# Reworking a nanobody against a staphylococcal AMP-binding protein, one mutation at a time

The target is an AMP-binding protein from Staphylococcaceae, possibly a single domain of it.

Target sequence: MKDIVYSLIENEKNYPDQIAIRHNDETINYRELNQYTNRLAELIKDSQSPLIVYGHMSPYMIVGMLASLKAGCGYVPIDVSMPEDRISSIIEKVEPDYTLNTTESLLDIKHNHIFDLNIFNDMDTS

Starting nanobody, numbered straight along the chain: QVQLVESGGGLVQAGGSLRLSCTASGYTFDDLDAAWYRQAPGKERELVAAIIFNILIIYADSVKGRFTISRDNTKNTVSLQMDSLKPEDTAVYYCNAWFFDYEDLTMQNFWGQGTQVTVSS

Computed backbone of the complex, before any changes:
């Protein structure tokens, strides 16, 4: 896992404008990947539990995973297809401080601060 | 219990090709992330390629354009197509996979036994 993070840091350094992730019409280059993961890692840096990463085959699932590795808290991936009772059981066990919701669906998780993708909106223009 | 089995290694002349395969049992690659690593004698293990969430593909600079990682979930395999092989590609190649175990709330990490690739000049 840490070798993967090191490889991505080297790629951002060497190929910042090259596409790192492509899925359907969604793309993230290495510069954006580093910026987004650093932003989220800072937001979750005080987490006492793994980051919940909720979605399905979004480039932002990878952003959540990498941010949690940078922050040192780890992550729990939850796919949108997972039954709600299973999700609830996982949440009760994990007791997450934070969730990244990569979908457009409303997600209500007890005792959790939920980030949506708008936390990334101003990074390239601010 | 997850077990990973590599196949496809062997001896090949420089400029040749090999295809490595990694098959999982006890779990499906649908829920796994996977990577290929290699270790040459006297050197540290290095990442060769990874496929994460089926959408992030990473290659080491030394293999970009020559190696292709792919996944076939119907066969529960991850493959590494190695073209334009060079003597410096000689190493033991290891399949690595990981998944989140919802019972233990931990990331589980698994390694295959390795398969030897030897590229002669």
């Amino acid at each position: 896992m840490k070798d993967i993070v090191y490889s991505l840091i080297e790629n951002e350094k060497n190929y910042p404008d090259q596409i790192a992730i492509r899925h359907n019409d969604e793309t993230i280059n290495y510069r954006e990947l580093n910026q987004y993961t650093n932003r989220l890692a800072e937001l979750i840096k005080d987490s006492q539990s793994p980051l919940i990463v909720y979605g399905h085959m979004s480039p932002y699932m990878i952003v959540g995973m990498l941010a949690s590795l940078k922050a040192g808290c780890g992550y729990v991936p939850i796919d949108v297809s997972m039954p709600e009772d299973r999700i609830s059981s996982i949440i009760e066990k994990v007791e997450p401080d934070y969730t990244l919701n990569t979908t457009e669906s409303l997600l209500d998780i007890k005792h959790n601060h939920i980030f949506d993708l708008n936390i990334f909106n101003d990074m390239d223009t601010s | 219990q997850v077990q990973l089995v590599e196949s496809g290694g062997g001896l090949v002349q420089a400029g040749g090709s090999l295809r490595l395969s990694c098959t999982a049992s006890g779990y499906t690659f649908d829920d796994l992330d996977a990577a290929w690593y290699r270790q040459a004698p006297g050197k540290e293990r290095e990442l060769v390629a990874a496929i994460i969430f089926n959408i992030l593909i990473i290659y080491a600079d030394s293999v970009k354009g020559r190696f292709t990682i792919s996944r076939d979930n119907t066969k529960n395999t991850v493959s590494l197509q190695m073209d334009s092989l060079k003597p410096e590609d000689t190493a033991v190649y290891y399949c690595n996979a990981w998944f989140f175990d919802y019972e233990d709330l931990t990331m589980q990490n698994f390694w295959g036994q390795g398969t030897q690739v030897t590229v002669s000049s």

All structures and binding outcomes below are computed predictions of interface quality; none has been tested in the lab.

## Y102H

Binding by the Y102H variant was predicted to resemble that of the starting design, which stayed the current lead. Tyr102 sits in CDR3, where its side chain hydrogen-bonded to the backbone of the target's Pro77 and packed against Pro77, Met82 and Ile90. His102 kept that hydrogen bond and the contacts with Met82 and Ile90, losing only the packing on Pro77. Histidine is also aromatic and polar, which probably explains why the swap was tolerated.

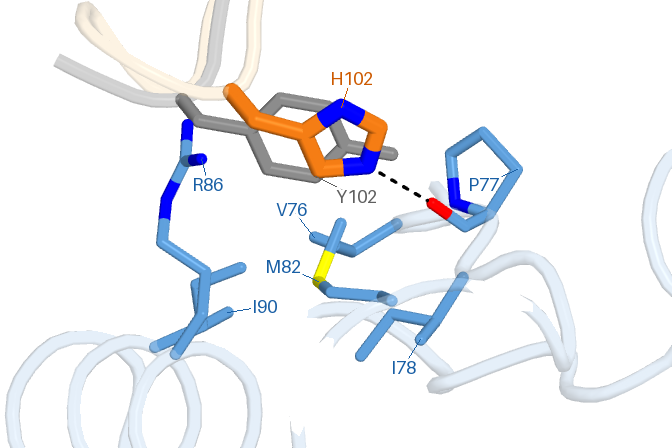
Close-up of Y102H, with the old side chain in gray, the new one in orange and target residues, including Pro77, Met82 and Ile90, in blue. In every panel, a dashed line is a polar contact in that particular model; a bond that most other predictions lack is treated as absent in the text.

## L105I

Once L105I was made, the modelled interaction with the target was preserved, and the starting design remained the current lead. Leu105, also in CDR3, lay against Lys93 and Val94 of the target, and Ile105 touched the same pair. The two side chains are equally greasy and nearly the same size, so an even result is unsurprising.

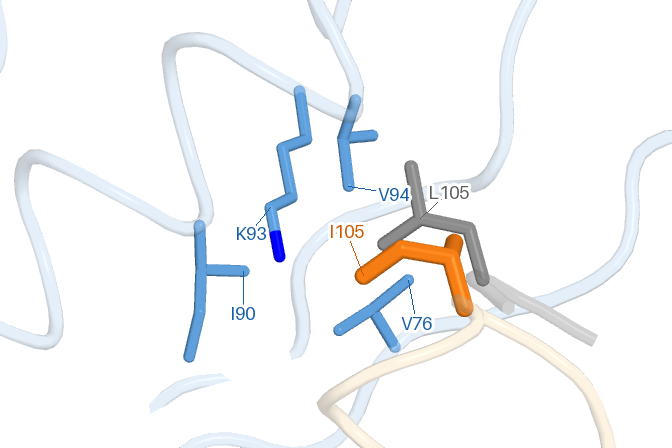
Close-up of L105I beside target residues Val76, Ile90, Lys93 and Val94.

## I55Y

The I55Y variant's predicted grip on the target was no tighter or looser than before, and the current lead did not change. Ile55 in CDR2 was buried among the target's Ile21, His23, Met57 and Ile62. Tyr55 gave up His23 but held the other three, and added contacts with Ser58 and Pro59 plus a side-chain hydrogen bond to the backbone of Ser58. Elsewhere, the binder's Asp61 picked up a hydrogen bond to Tyr15. The likely reading is that the new contacts only made up for what was lost.

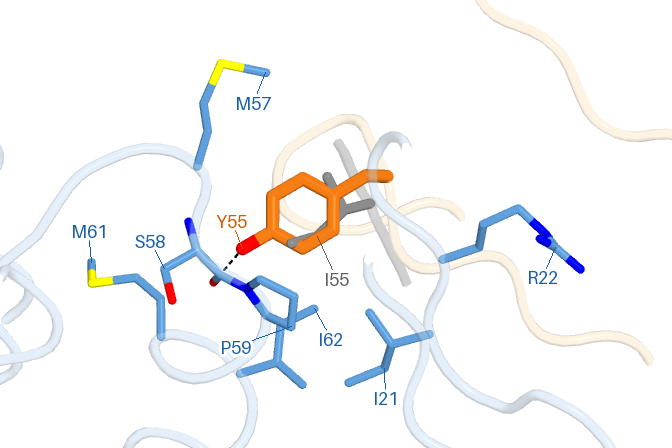
Close-up of I55Y, with target residues including Ile21, Met57, Ser58, Pro59 and Ile62.

## N54D

Computed for N54D: unaltered binding to the target, so the starting design was still the current lead. Asn54 in CDR2 was at the margin of the interface, just grazing Met57. Asp54 had no lasting contact at all, while the binder's Lys64 came to rest on the target's Tyr15. A side chain that contributes so little can probably change without much consequence.

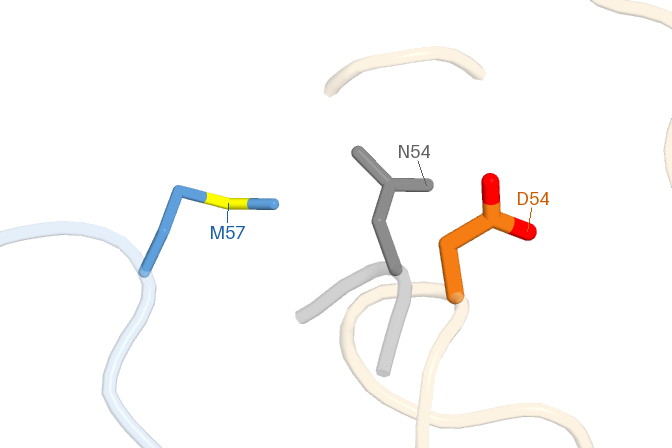
Close-up of N54D near target residue Met57.

## A50I

With A50I in place, predicted binding stayed level, and the mutation was not carried forward. Ala50 in CDR2 packed on the target's Ile4, and the larger Ile50 did too. However, neighbouring Ile52 lost its own contact with Ile4. The added bulk seems to have replaced a greasy contact that was already there.

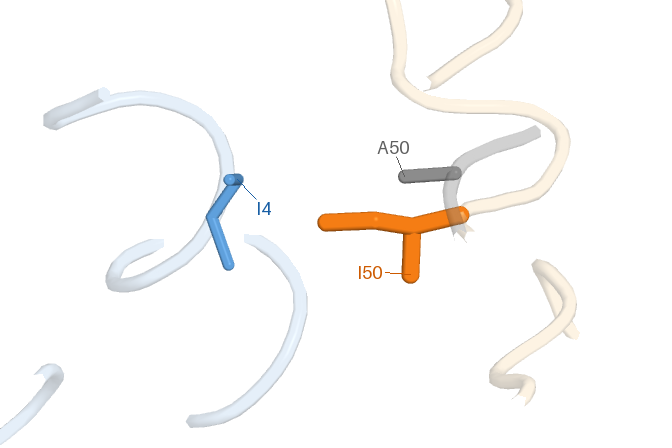
Close-up of A50I at target residue Ile4.

## F53R

Binding by the F53R variant was predicted to surpass that of the starting design, and it became the current lead. Phe53 in CDR2 had packed on the target's Met61, Ile62 and Met65; Arg53 kept only Ile62. Around it, the binder's Leu56 reached Ala20 and Asp61 gained a hydrogen bond to Tyr15, though Asp61 also came close to Glu10, which carries the same charge. Arginine's long chain can still lie on a greasy residue while its charged end stays in water, which may help here, but the contacts alone don't fully explain the gain.

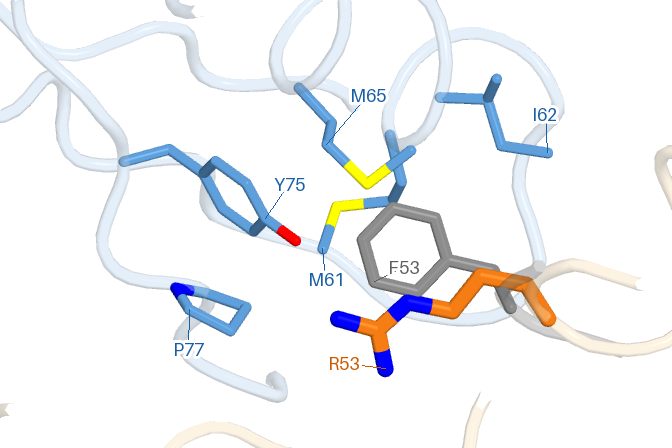
Close-up of F53R, with target residues including Met61, Ile62 and Met65.

## L105Q

Once L105Q was made on top of F53R, the predicted interaction was undermined, so F53R stayed the current lead. In this background Leu105 packed on Ile90 as well as Lys93 and Val94. Gln105 kept the last two and lost Ile90. Glutamine is about as large as leucine but polar, so the likely problem is its poorer fit with a greasy surface.

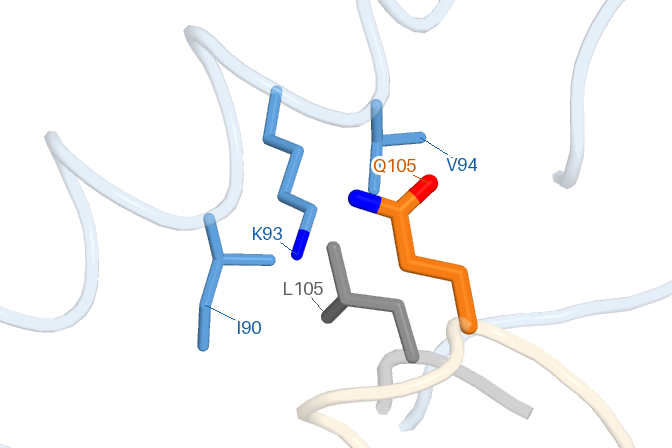
Close-up of L105Q beside target residues Ile90, Lys93 and Val94.

## F100M

The F100M variant's predicted grip on the target was no tighter or looser than that of the current lead, which was kept. Phe100 in CDR3 packed on Val76 and Pro77, and Met100 did the same. Leu56 gained a contact with the target's Leu8, while Asp61 lost its hydrogen bond to Tyr15. Methionine is greasy and fairly long, which is probably enough to cover this patch without an aromatic ring.

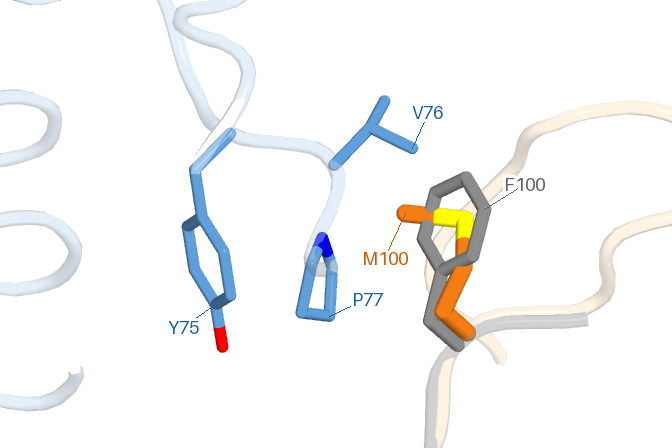
Close-up of F100M with target residues Tyr75, Val76 and Pro77.

## Y102S

Computed for Y102S: weaker binding to the target, so the current lead stood. Tyr102's hydrogen bond to the backbone of Pro77 disappeared, as did its packing on Pro77, Met82 and Ile90. What Ser102 offered instead was a hydrogen bond from its own backbone to the target's Arg86. Serine is polar but small, and presumably could not fill the space the ring had occupied.

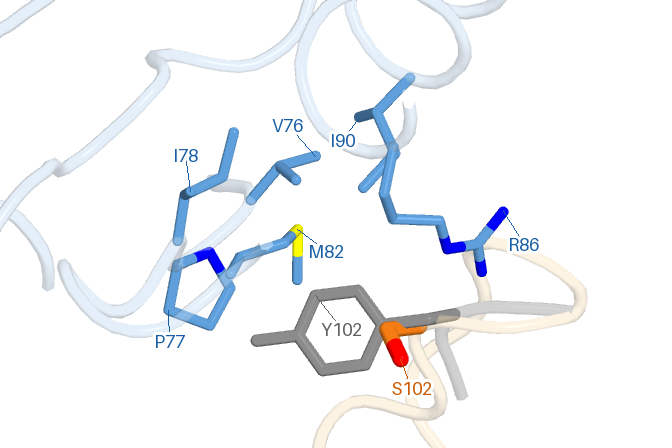
Close-up of Y102S, with target residues including Pro77, Met82, Arg86 and Ile90.

## Y59R

With Y59R in place, predicted binding stayed level, and the current lead was unchanged. Tyr59, at the end of CDR2, only skimmed Ser7 and Asn11 of the target; Arg59 skimmed Asn11 alone. Nearby, the binder's Asp61 gained a hydrogen bond to Asn14. With so little contact before or after, the side chain here probably matters little.

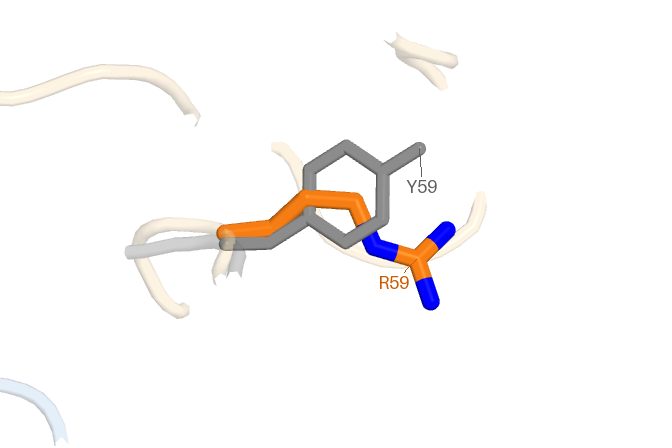
Close-up of Y59R, where no target residue is close enough to be drawn.

## Y102V

Binding by the Y102V variant was predicted to trail that of the current lead, and the mutation was dropped. Val102 lost the hydrogen bond to Pro77's backbone and the packing on Pro77, Met82 and Ile90, leaving a faint touch on Arg86. Ile55 also let go of His23. Valine is greasy, but it is small and has no polar group in its side chain. Next to Y102H and Y102S, this suggests the position needs both a ring and a hydrogen-bonding group.

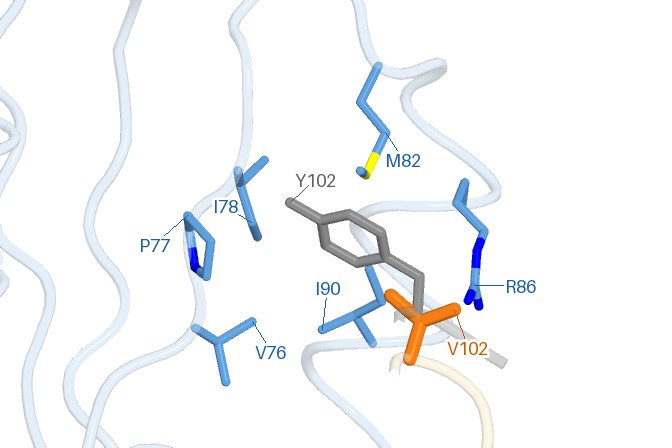
Close-up of Y102V, with target residues including Pro77, Met82, Arg86 and Ile90.

## I57Y

Once I57Y was made, the modelled interaction was preserved at the level of the current lead, which did not change. Ile57 in CDR2 had only brushed Ala20 and Tyr30 of the target. Tyr57 formed a hydrogen bond to Tyr30, but through its backbone, so the new ring cannot be credited with a direct contact.

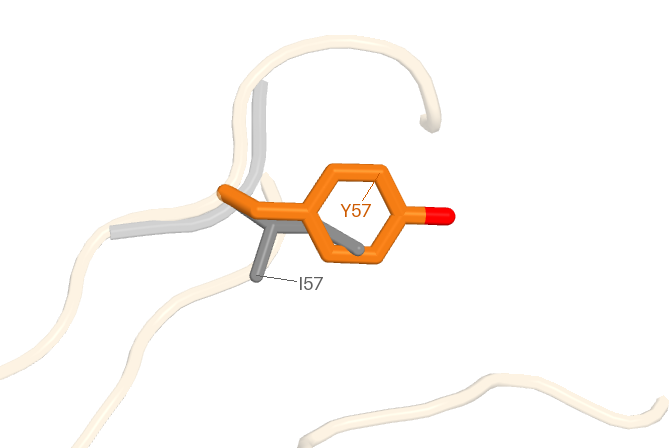
Close-up of I57Y, where no target residue is close enough to be drawn.

## L105W

The L105W variant's predicted grip on the target was looser than before, and the current lead was kept. Trp105 held on to Ile90, Lys93 and Val94 and even added Val76, so its local contacts don't explain the loss. The cost appeared elsewhere: the binder's Leu47, a framework residue, lost its packing on Asp3 and Ile4. One plausible reading is that so large a side chain shifted the nanobody slightly on the target.

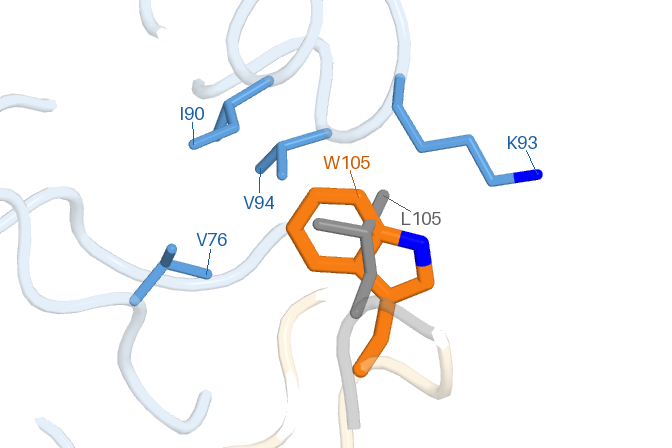
Close-up of L105W beside target residues Val76, Ile90, Lys93 and Val94.

## M107H

Computed for M107H: far tighter binding to the target, making F53R + M107H the current lead. Met107, late in CDR3, had simply packed on Tyr75. His107 kept that packing and added a side-chain hydrogen bond to Tyr75's backbone. The framework residues Tyr37 and Glu44 also gained contacts with the target's Met1, including a hydrogen bond from Glu44 to its backbone, while Ile55 lost His23. Histidine can both stack and hydrogen-bond, which methionine does less well, and that probably accounts for part of the gain.

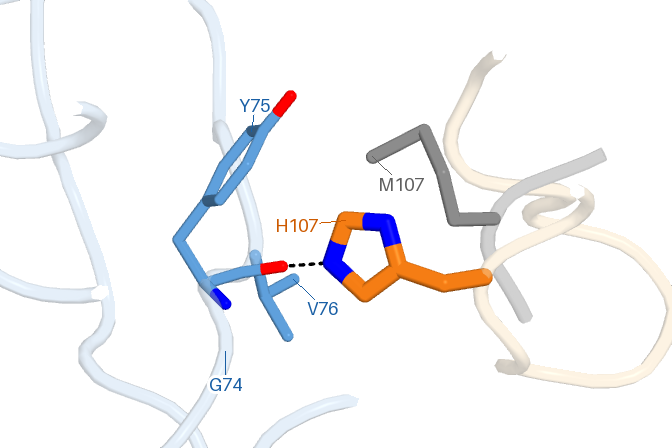
Close-up of M107H with target residues Gly74, Tyr75 and Val76.

## I55V

With I55V in place, predicted binding fell sharply, so F53R + M107H stayed the current lead. Ile55 had packed on Ile21 and Ile62; Val55 kept Ile21 but lost Ile62. The new framework contacts of Tyr37 and Glu44 with Met1 vanished too. Valine is just one carbon shorter, so a small gap at Ile62 may be part of the reason, though it hardly seems enough for so large a drop.

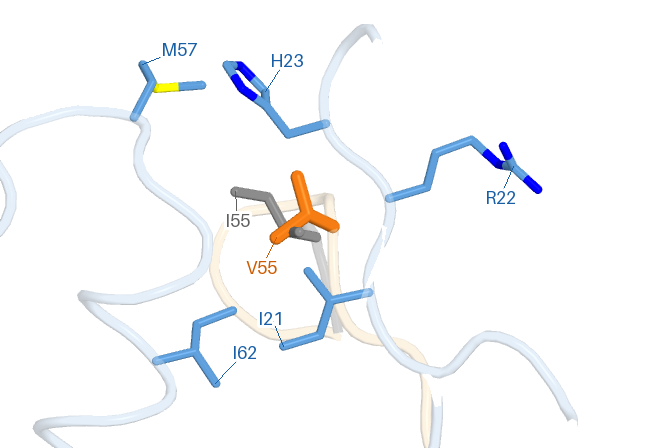
Close-up of I55V, with target residues including Ile21, His23, Met57 and Ile62.

## Y59N

Binding by the Y59N variant was predicted to resemble that of the current lead, which was retained. In this background Tyr59 made a backbone hydrogen bond to Asn11, and Asn59 made the same one. Ile52 gained packing on Ile62, while Lys64 lost a hydrogen bond to Gln18. Since the bond to Asn11 comes from the backbone, it is reasonable that changing the side chain left it intact.

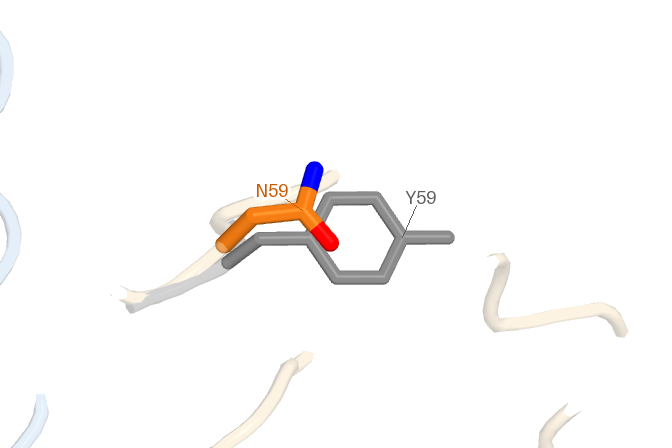
Close-up of Y59N, where no target residue is close enough to be drawn.

## F100K

Once F100K was made, the predicted interaction was severely undermined, and the mutation was rejected. Phe100 had packed on Val76 and Pro77. With Lys100, the model could not settle on a reliable placement of the nanobody, so no new contacts can be read from it. A positive charge facing a greasy patch is the likely culprit, especially as the uncharged Met100 had been tolerated.

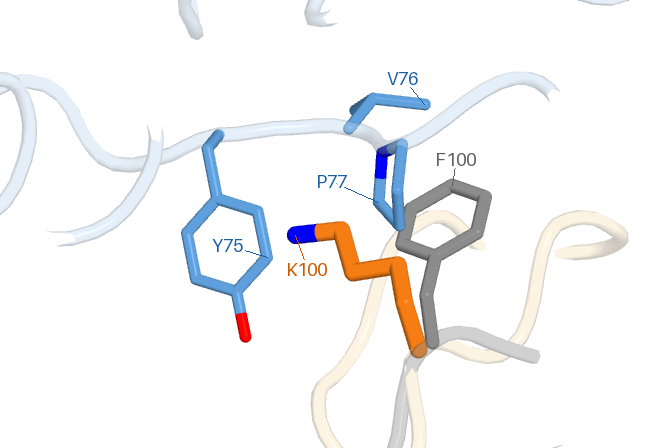
Close-up of F100K with target residues Tyr75, Val76 and Pro77.

## The overall best: F53R + M107H

The best design carries F53R and M107H, and its predicted binding is far better than that of the starting nanobody.

Final nanobody: QVQLVESGGGLVQAGGSLRLSCTASGYTFDDLDAAWYRQAPGKERELVAAIIRNILIIYADSVKGRFTISRDNTKNTVSLQMDSLKPEDTAVYYCNAWFFDYEDLTHQNFWGQGTQVTVSS

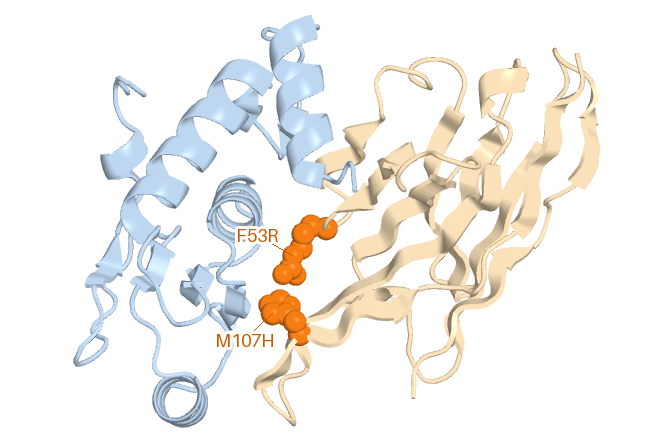
The whole final complex, with the target in pale blue, the binder in pale orange and the side chains that differ from the start shown as orange spheres.

## What this target wants from a binder

The predictions favor a CDR3 that lies along the target's Tyr75–Pro77 strand and reaches the helix residues Ile90 and Lys93. Position 102 wants an aromatic ring that can also hydrogen-bond to Pro77's backbone: tyrosine and histidine held up, while serine and valine did not. Position 100 wants an uncharged, greasy side chain on Val76 and Pro77, either phenylalanine or methionine; lysine should be avoided. Position 105 suits a mid-sized greasy residue such as leucine or isoleucine, with polar glutamine and bulky tryptophan both predicted to be worse. At 107, histidine looks clearly better than methionine, pairing with Tyr75's backbone while still packing on its side chain.

In CDR2, position 55 needs enough reach to touch Ile62. Isoleucine and tyrosine managed it and valine did not, although tyrosine was tried only in the starting background. Arginine is favored over phenylalanine at 53, for reasons the contacts leave partly open. Positions 54, 57 and 59 tolerated the changes tried, and extra bulk at 50 brought no gain, so they look like poor places to seek large improvements.

Finally, it pays to look beyond the mutated residue. The framework's contacts with the target's first few residues came and went with changes made elsewhere, so a mutation that looks good locally, as L105W did, can still be predicted to weaken the whole.